# Tuning a minibinder against succinate dehydrogenase assembly factor 2

The starting design is a helical minibinder of 67 residues. It lays its first two helices against a largely helical surface of its target, mitochondrial succinate dehydrogenase assembly factor 2 from Otophysi.

Target sequence: MPPWQERTGESLDIKRKRLLYESRKRGMLENCILLSLFAKQYLNTMSESQLKQYDRLINEPSNDWDIYYWATEAKPTPDVYQGEVMDLLIEFAKNKDMEQRLDAPNLEYLDKNS

Starting design: NRERFFRLALSLLADFVKNIPNLDDDEFDIIEDSLEYILSYIEDDPDYGEFADEARRLLSIVREARQ

Predicted complex (target, then binder):
């Protein structure tokens, strides 16, 4: 593992509380709001494996801005952070109302050439 | 782009507000803090008037639900 290491002896209940706290304590407005809302919606239903993925995602990167850029797809997500949790966060950060406004199966914008 | 962020944030917050019967105290705190934080950036900016109006509407709903 890189510099971040998983805590030992931490129950899942404590891990969920810690990750919610850490999601609310970001260095920028965007992540405070985005990660707090995401964490509150998903942390209680995440598996232990997903909690570990989220823990790494929000605690290992040295630049908090990068998390926002990955979640909004302004920058590609590094391979080490790709996975179920990152996919959920990206979907969470999409404007769900855009699907309603476009309302066609193949009109959702997925073009990586843009 | 701040406009894109405010649109995203308010859309997400509105979804949480629709689910008020199921929200706990932490969720109310997060939602209320987020709306106040957004307003601190835009409440005096006429270019963001529609966003400010929406944030105030949601905040009023949240505060009434907590009484």
């Amino acid at each position: 593992m890189p510099p971040w290491q998983e805590r030992t002896g931490e129950s899942l209940d404590i891990k969920r509380k810690r990750l919610l706290y850490e999601s609310r304590k970001r260095g920028m407005l965007e992540n405070c709001i985005l990660l707090s809302l995401f964490a509150k919606q998903y942390l209680n239903t995440m598996s232990e494996s997903q909690l570990k993925q989220y823990d790494r995602l929000i605690n290992e990167p040295s630049n908090d801005w990068d998390i926002y850029y990955w979640a909004t797809e302004a920058k590609p997500t590094p391979d080490v952070y790709q996975g179920e949790v990152m996919d959920l966060l990206i979907e969470f950060a999409k404007n769900k109302d855009m699907e309603q406004r476009l309302d066609a199966p193949n009109l959702e914008y997925l073009d990586k050439n843009s | 782009n701040r406009e894109r962020f405010f649109r995203l944030a308010l859309s997400l917050l509105a979804d949480f507000v629709k689910n008020i019967p199921n929200l706990d105290d932490d969720e109310f705190d997060i939602i209320e803090d987020s709306l106040e934080y957004i307003l601190s950036y835009i409440e005096d900016d006429p270019d963001y008037g529609e966003f400010a109006d929406e944030a105030r509407r949601l905040l009023s709903i949240v505060r009434e639900a907590r009484q």

Hydrophobic side chains from the two helices cover target L29, I33, L37 and F92, while binder D24 and D33 form salt bridges with target K40 and R24, respectively. All structures and binding effects here are computed, and only experiments could confirm them.

Each trial mutates the parent, meaning the best binder so far.

## Trial 1

In helix 1, binder F5 nestles against target L29, E30, I33 and Y68. In helix 2, D33 pairs with target R24. What do F5K and D33E do?

Prediction: The variant underperforms badly in silico and cannot be placed reliably on the target. D33E keeps its charge, so the likelier cause is putting a charged lysine into a mostly hydrophobic site.

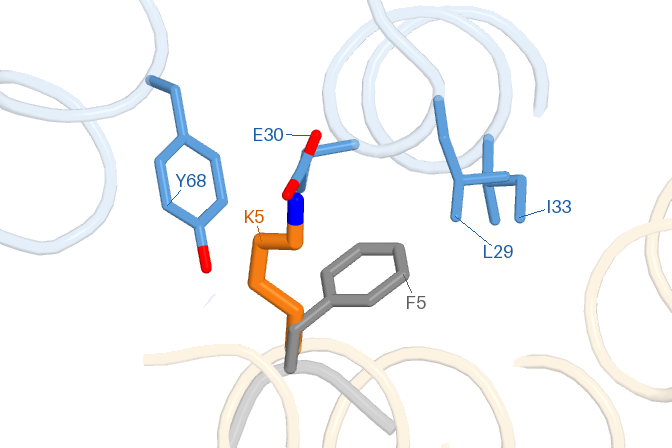
F5K overlaid on the parent's pose, with the old side chain gray, the new one orange, and target L29, E30, I33 and Y68 blue. In every panel, a dashed line is a polar contact in that particular model; the description keeps to bonds found in a majority of the models.

## Trial 2

F5V replaces the same ring with a small branched side chain, and I38A shortens a helix 2 residue resting on target I33. How does the pair fare?

Prediction: The calculation strongly disfavors it and finds no dependable binding mode. Both mutations remove bulk near target I33, which may leave that patch poorly covered.

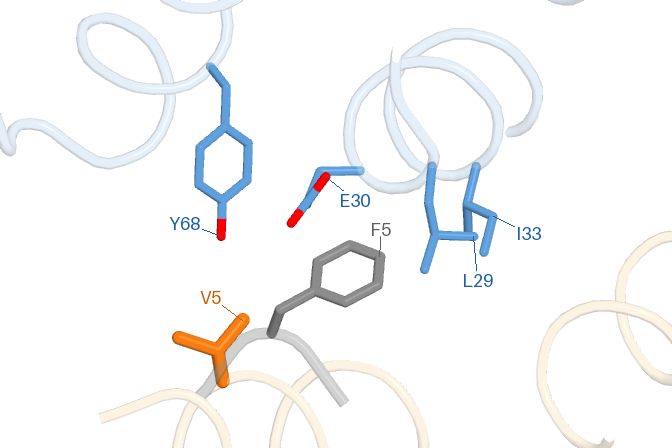
F5V overlaid on the parent's pose, beside target L29, E30, I33 and Y68.

## Trial 3

F5Y adds a hydroxyl to the ring, L8V trims a helix 1 contact with target A93, and Y37K alters a helix 2 contact with target L29. What follows?

Prediction: This combination heavily underperforms the parent in silico, and its placement is uncertain. A buried hydroxyl or a shortened leucine could be costly, but their effects cannot be separated.

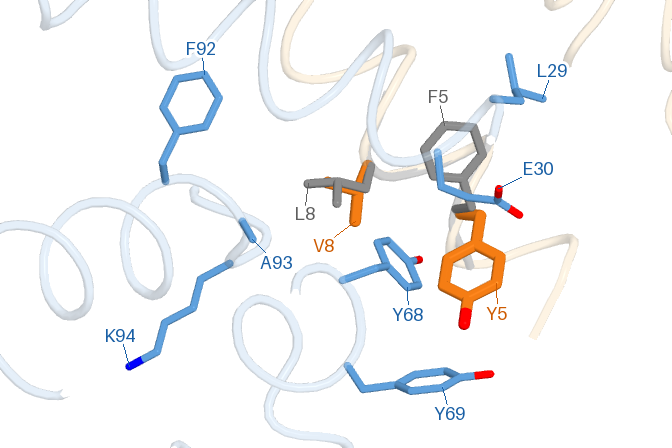
F5Y and L8V overlaid on the parent's pose, near target L29, E30, Y68, F92 and A93.

## Trial 4

Binder L8 meets target A93, and the loop residue D24 pairs with target K40. What happens with L8F and D24N?

Prediction: The variant is disfavored by the calculation, with no trustworthy contacts to inspect. Phenylalanine may crowd its site, and neutral asparagine cannot keep a salt bridge.

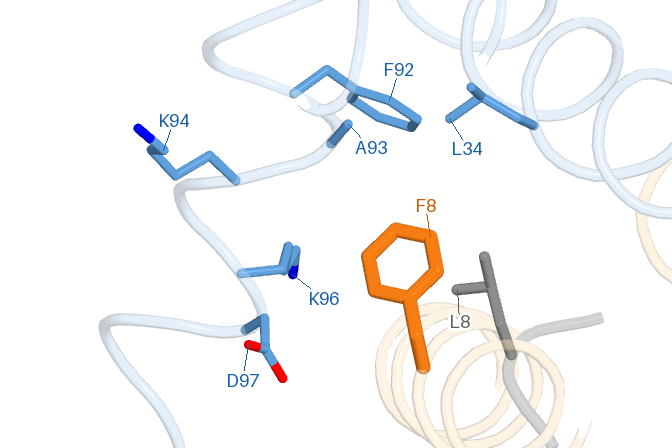
L8F among target L34, F92, A93 and K96.

## Trial 5

Along helix 2, binder S34 lies against target I33, and Y37 against target L29. How do S34M and Y37V compare with the parent?

Prediction: They underperform by a wide margin in silico, leaving the pose unresolved. Methionine may need more room than serine leaves, while valine is a poor helix former.

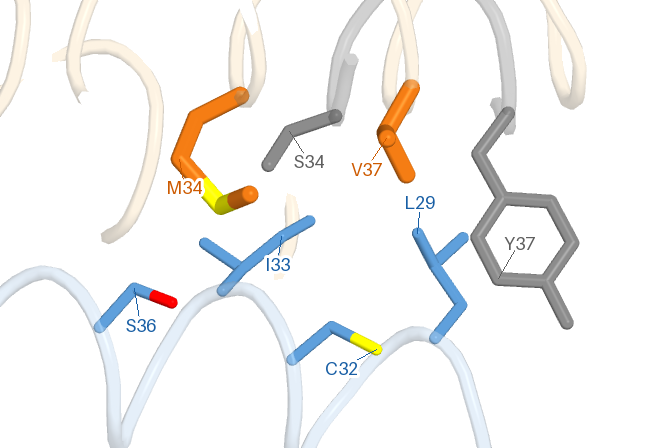
S34M and Y37V with target L29, C32, I33 and S36.

## Trial 6

Binder I30, in helix 2, touches target R24, S36 and K40. What if I30V shortens it while S34G removes the side chain facing target I33?

Prediction: The pair is sharply disfavored by the calculation, and no clear arrangement emerges. Lost packing and a helix loosened by glycine are both plausible causes.

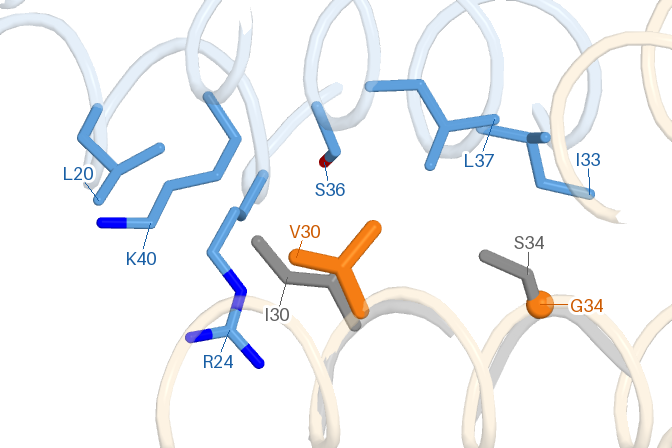
I30V and S34G overlaid on the parent's pose, near target R24, I33, S36 and K40.

## Trial 7

F5L puts an aliphatic side chain in place of the ring beside target L29 and Y68. S34A removes a hydroxyl next to target I33. What is the effect?

Prediction: In silico, the variant greatly underperforms and has no reliable pose. Leucine may fail to reproduce the flat ring's fit, although S34A could contribute.

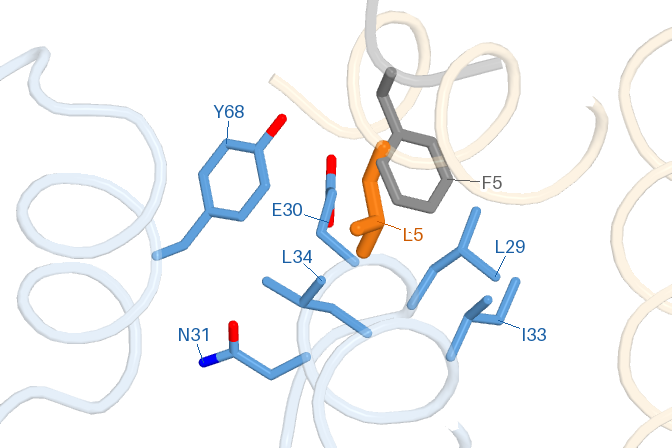
F5L overlaid on the parent's pose, with target L29, E30, I33 and Y68.

## Trial 8

F5S and S34A change two binder residues that touch target I33, and F16M replaces a helix 1 ring lying on target L37. How does this set do?

Prediction: The calculation disfavors it and cannot settle its position. Serine probably leaves much of the F5 site empty. Nothing in the contacts explains why the loss is milder than in trial 7.

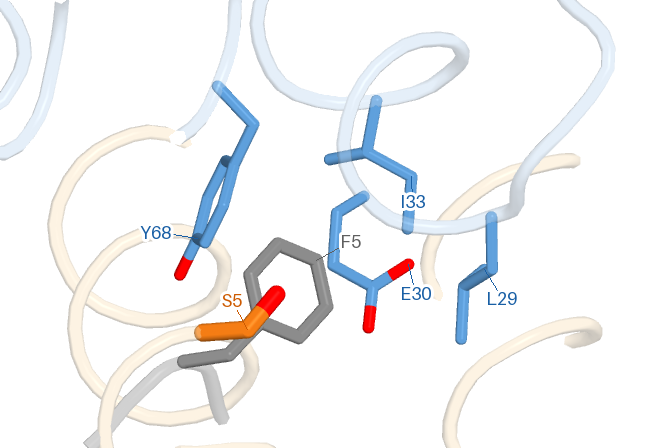
F5S overlaid on the parent's pose, facing target L29, E30, I33 and Y68.

## Trial 9

Binder L12, in helix 1, contacts target L37 and F92, while Y37 covers target L29. What comes of L12I with Y37V?

Prediction: The variant underperforms in silico, and its interface is uncertain. Both new side chains branch close to the backbone, which may suit these helical positions less well.

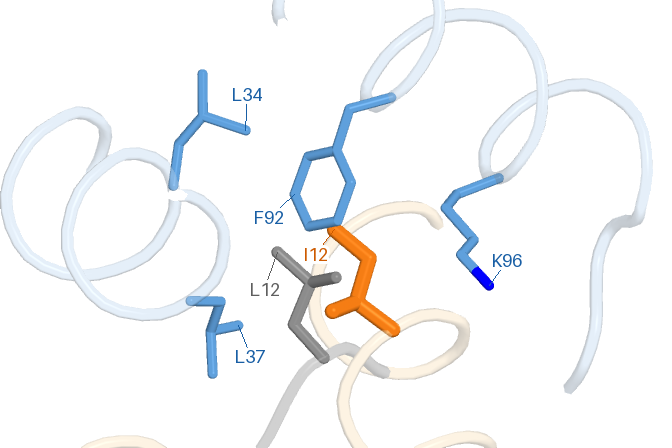
L12I beside target L34, L37, F92 and K96.

## Trial 10

D24N neutralizes the partner of target K40, S34L enlarges the residue against target I33, and Y37K replaces a ring on target L29. Does the design gain or lose?

Prediction: It is disfavored by the calculation and lacks a convincing pose. The missing salt bridge or crowding at binder position 34 could be responsible.

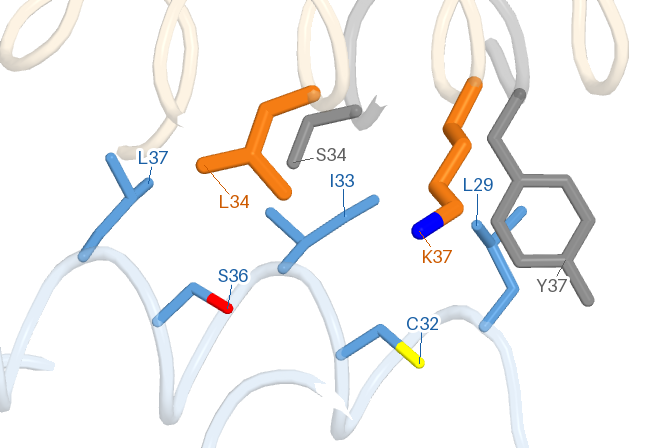
S34L and Y37K with target L29, C32, I33, S36 and L37.

## Trial 11

On helix 1, F5L removes the ring near target Y68, while L12W and F16Y enlarge two residues touching target L37. How is this redistribution of bulk received?

Prediction: The calculation disfavors it strongly, giving no credible placement. Besides the loss of the F5 ring, tryptophan and tyrosine may overfill the space around target L37.

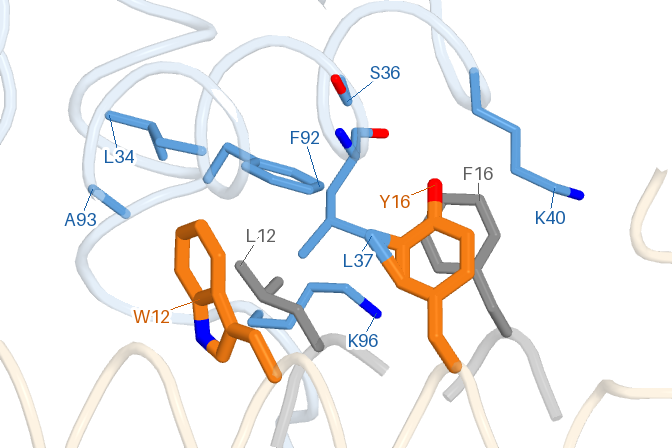
L12W and F16Y near target L34, L37, K40 and F92.

## Trial 12

L8V and S34G shrink the residues against target A93 and I33, respectively. D29V replaces a helix 2 acid that only grazes target R24. What results?

Prediction: The variant underperforms severely in silico, with its binding mode undefined. As suspected in trials 3 and 6, smaller side chains may leave gaps and weaken the helices.

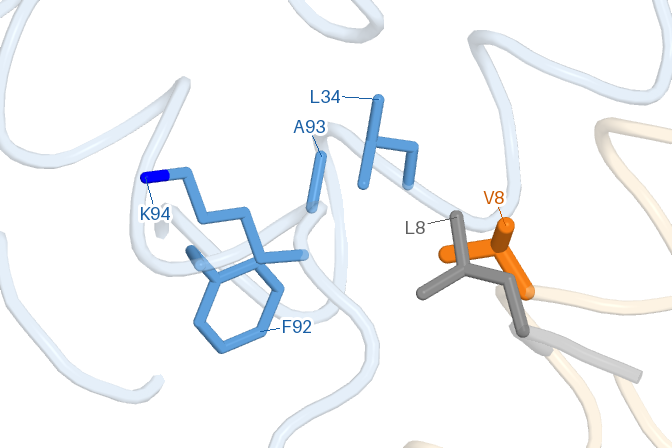
L8V overlaid on the parent's pose, near target L34, F92, A93 and K94.

## Trial 13

Binder L13, in helix 1, leans on target L37, and D24 pairs with target K40. What do L13M and D24Q bring?

Prediction: Together they are disfavored by the calculation, and their contacts cannot be assigned. Every variant lacking the D24 charge has lost ground, suggesting that the salt bridge matters, though none tests it alone.

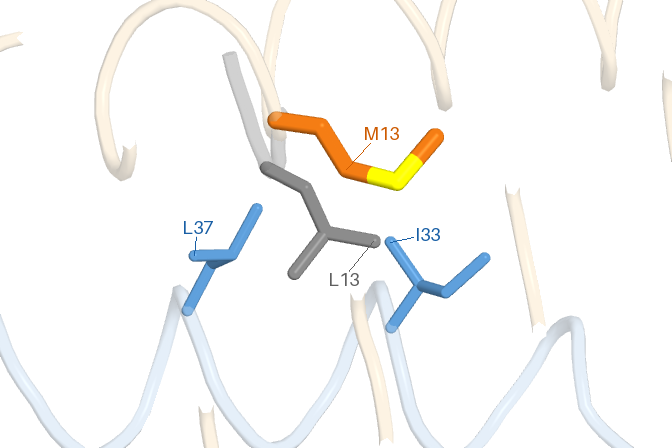
L13M beside target I33 and L37.

## Trial 14

Binder D26, early in helix 2, makes only glancing contact with target L20 and K40, while Y37 rests on target L29. How do D26L and Y37K fare?

Prediction: The variant outperforms the parent in silico, and both mutations carry forward. Binder L26 now sits against target L20 and K40, and K37 keeps the contact with target L29.

Leucine probably suits the nonpolar surface offered by a leucine and a lysine's hydrocarbon stem. Y37K also appears in the unsuccessful trials 3 and 10, so D26L is the more tempting explanation, but neither mutation is isolated.

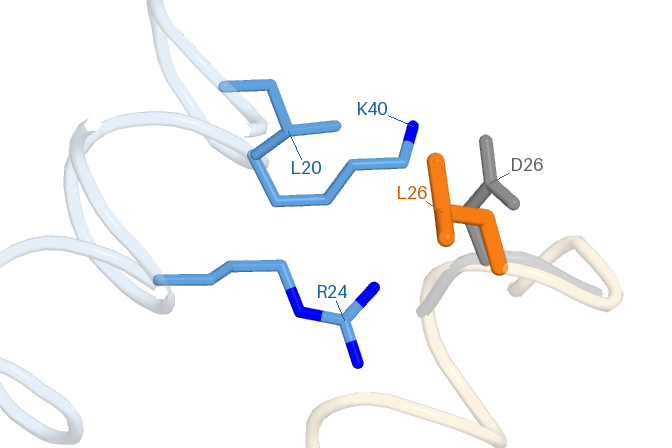
D26L with target L20, R24 and K40, the old binder overlaid on the new pose.

## Trial 15

Binder L23 lies in a loop with no lasting target contact, and D33 forms a salt bridge with target R24. What happens with L23F and D33E?

Prediction: The calculation favors the pair, which becomes part of the parent. The pose shifts, E33 keeps the bridge to target R24, and F23 still has no consistent partner on the target.

The longer glutamate may reach the arginine more comfortably, or phenylalanine may adjust the binder's own packing. That D33E is accepted here also points toward F5K as the problem in trial 1.

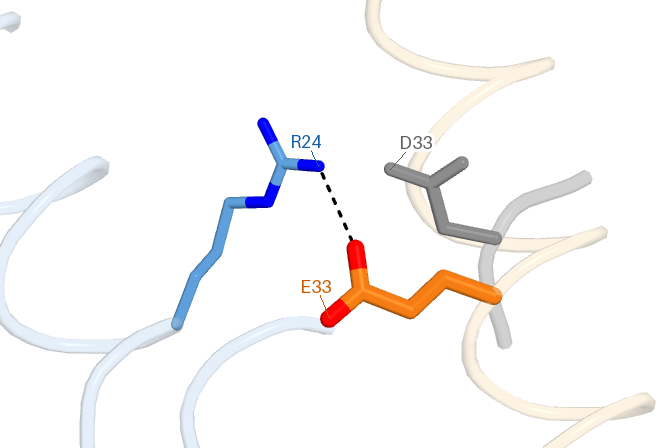
D33E beside target R24.

## Trial 16

F5W enlarges the ring against target L29, E30, I33 and Y68. Also in helix 1, R7K changes a residue that just brushes target D103, and L13M alters a contact with target L37. What is the outcome?

Prediction: The variant markedly underperforms in silico and has no well-defined pose, so the parent stays. Tryptophan may be too large for a site that seems to fit phenylalanine closely, though the other mutations may share the blame.

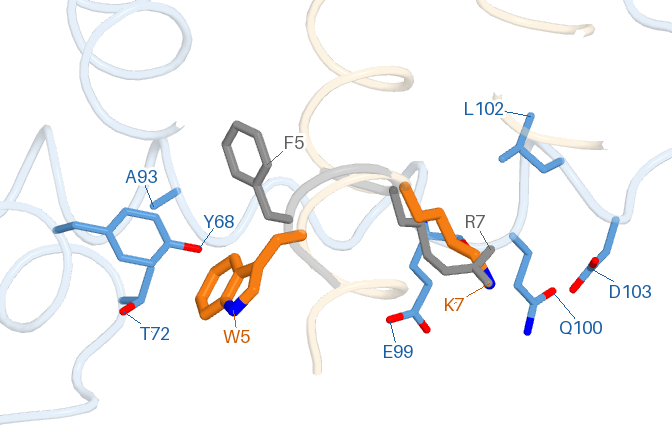
F5W and R7K overlaid on the parent's pose, near target Y68, A93, Q100 and D103.

## Trial 17

Binder I20 in helix 1 and E50 in helix 3 have no persistent target contacts, while Y41 in helix 2 lies on target L29. What do I20V, Y41D and E50R do?

Prediction: This set outperforms the parent in silico and is kept. The pose shifts, with D41 still against target L29, R50 lightly touching target L107, and V20 making no regular target contact. A salt bridge between binder R2 and target E30 is lost.

These contacts do not readily explain the gain, which may come from the binder's altered seating.

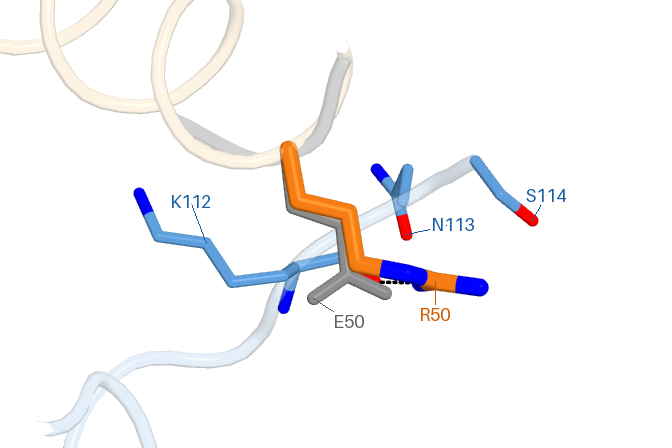
E50R with target K112, N113 and S114, the old binder overlaid on the new pose.

## The resulting design

The best design comes from trial 17 and carries I20V, L23F, D26L, D33E, Y37K, Y41D and E50R. It far outperforms the starting design in silico, and its interface is predicted with confidence.

Final design: NRERFFRLALSLLADFVKNVPNFDDLEFDIIEESLEKILSDIEDDPDYGRFADEARRLLSIVREARQ

Several unmutated residues have additional contacts in this model. Binder S11 hydrogen-bonds to target Y109, F16 reaches target F92, and F51 and E54 in helix 3 lie against target L107.

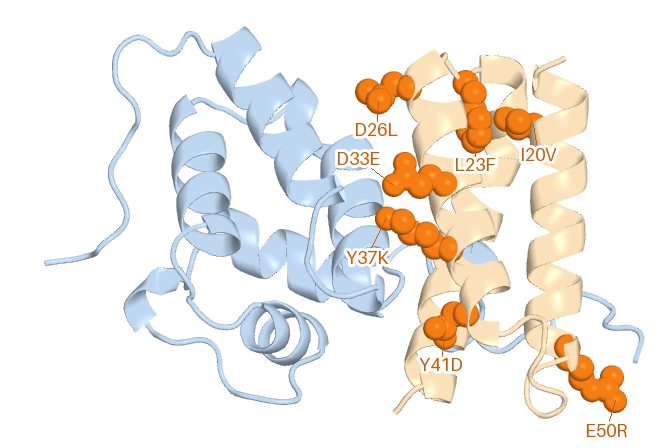
The final complex, with the target pale blue, the binder pale orange, and side chains that differ from the start as orange spheres.

## What this target wants from a binder

The predictions favor a closely fitted hydrophobic face on helix 1: F5 against target L29, I33 and Y68, L8 against target A93, and L12, L13 and F16 around target L37. On helix 2, they favor keeping I30, along with a small serine at 34 and isoleucine at 38 beside target I33.

Around that core, they favor acids at binder positions 24 and 33 to pair with target K40 and R24, and leucine at 26 to cover target L20. Binder positions 37 and 41 need not be aromatic, since lysine and aspartate still contact target L29.

The calculations disfavor variants that replace F5 or S34, neutralize D24, or reshape the hydrophobic contacts of helix 1. Because every trial combines mutations, these preferences for individual positions remain inferences.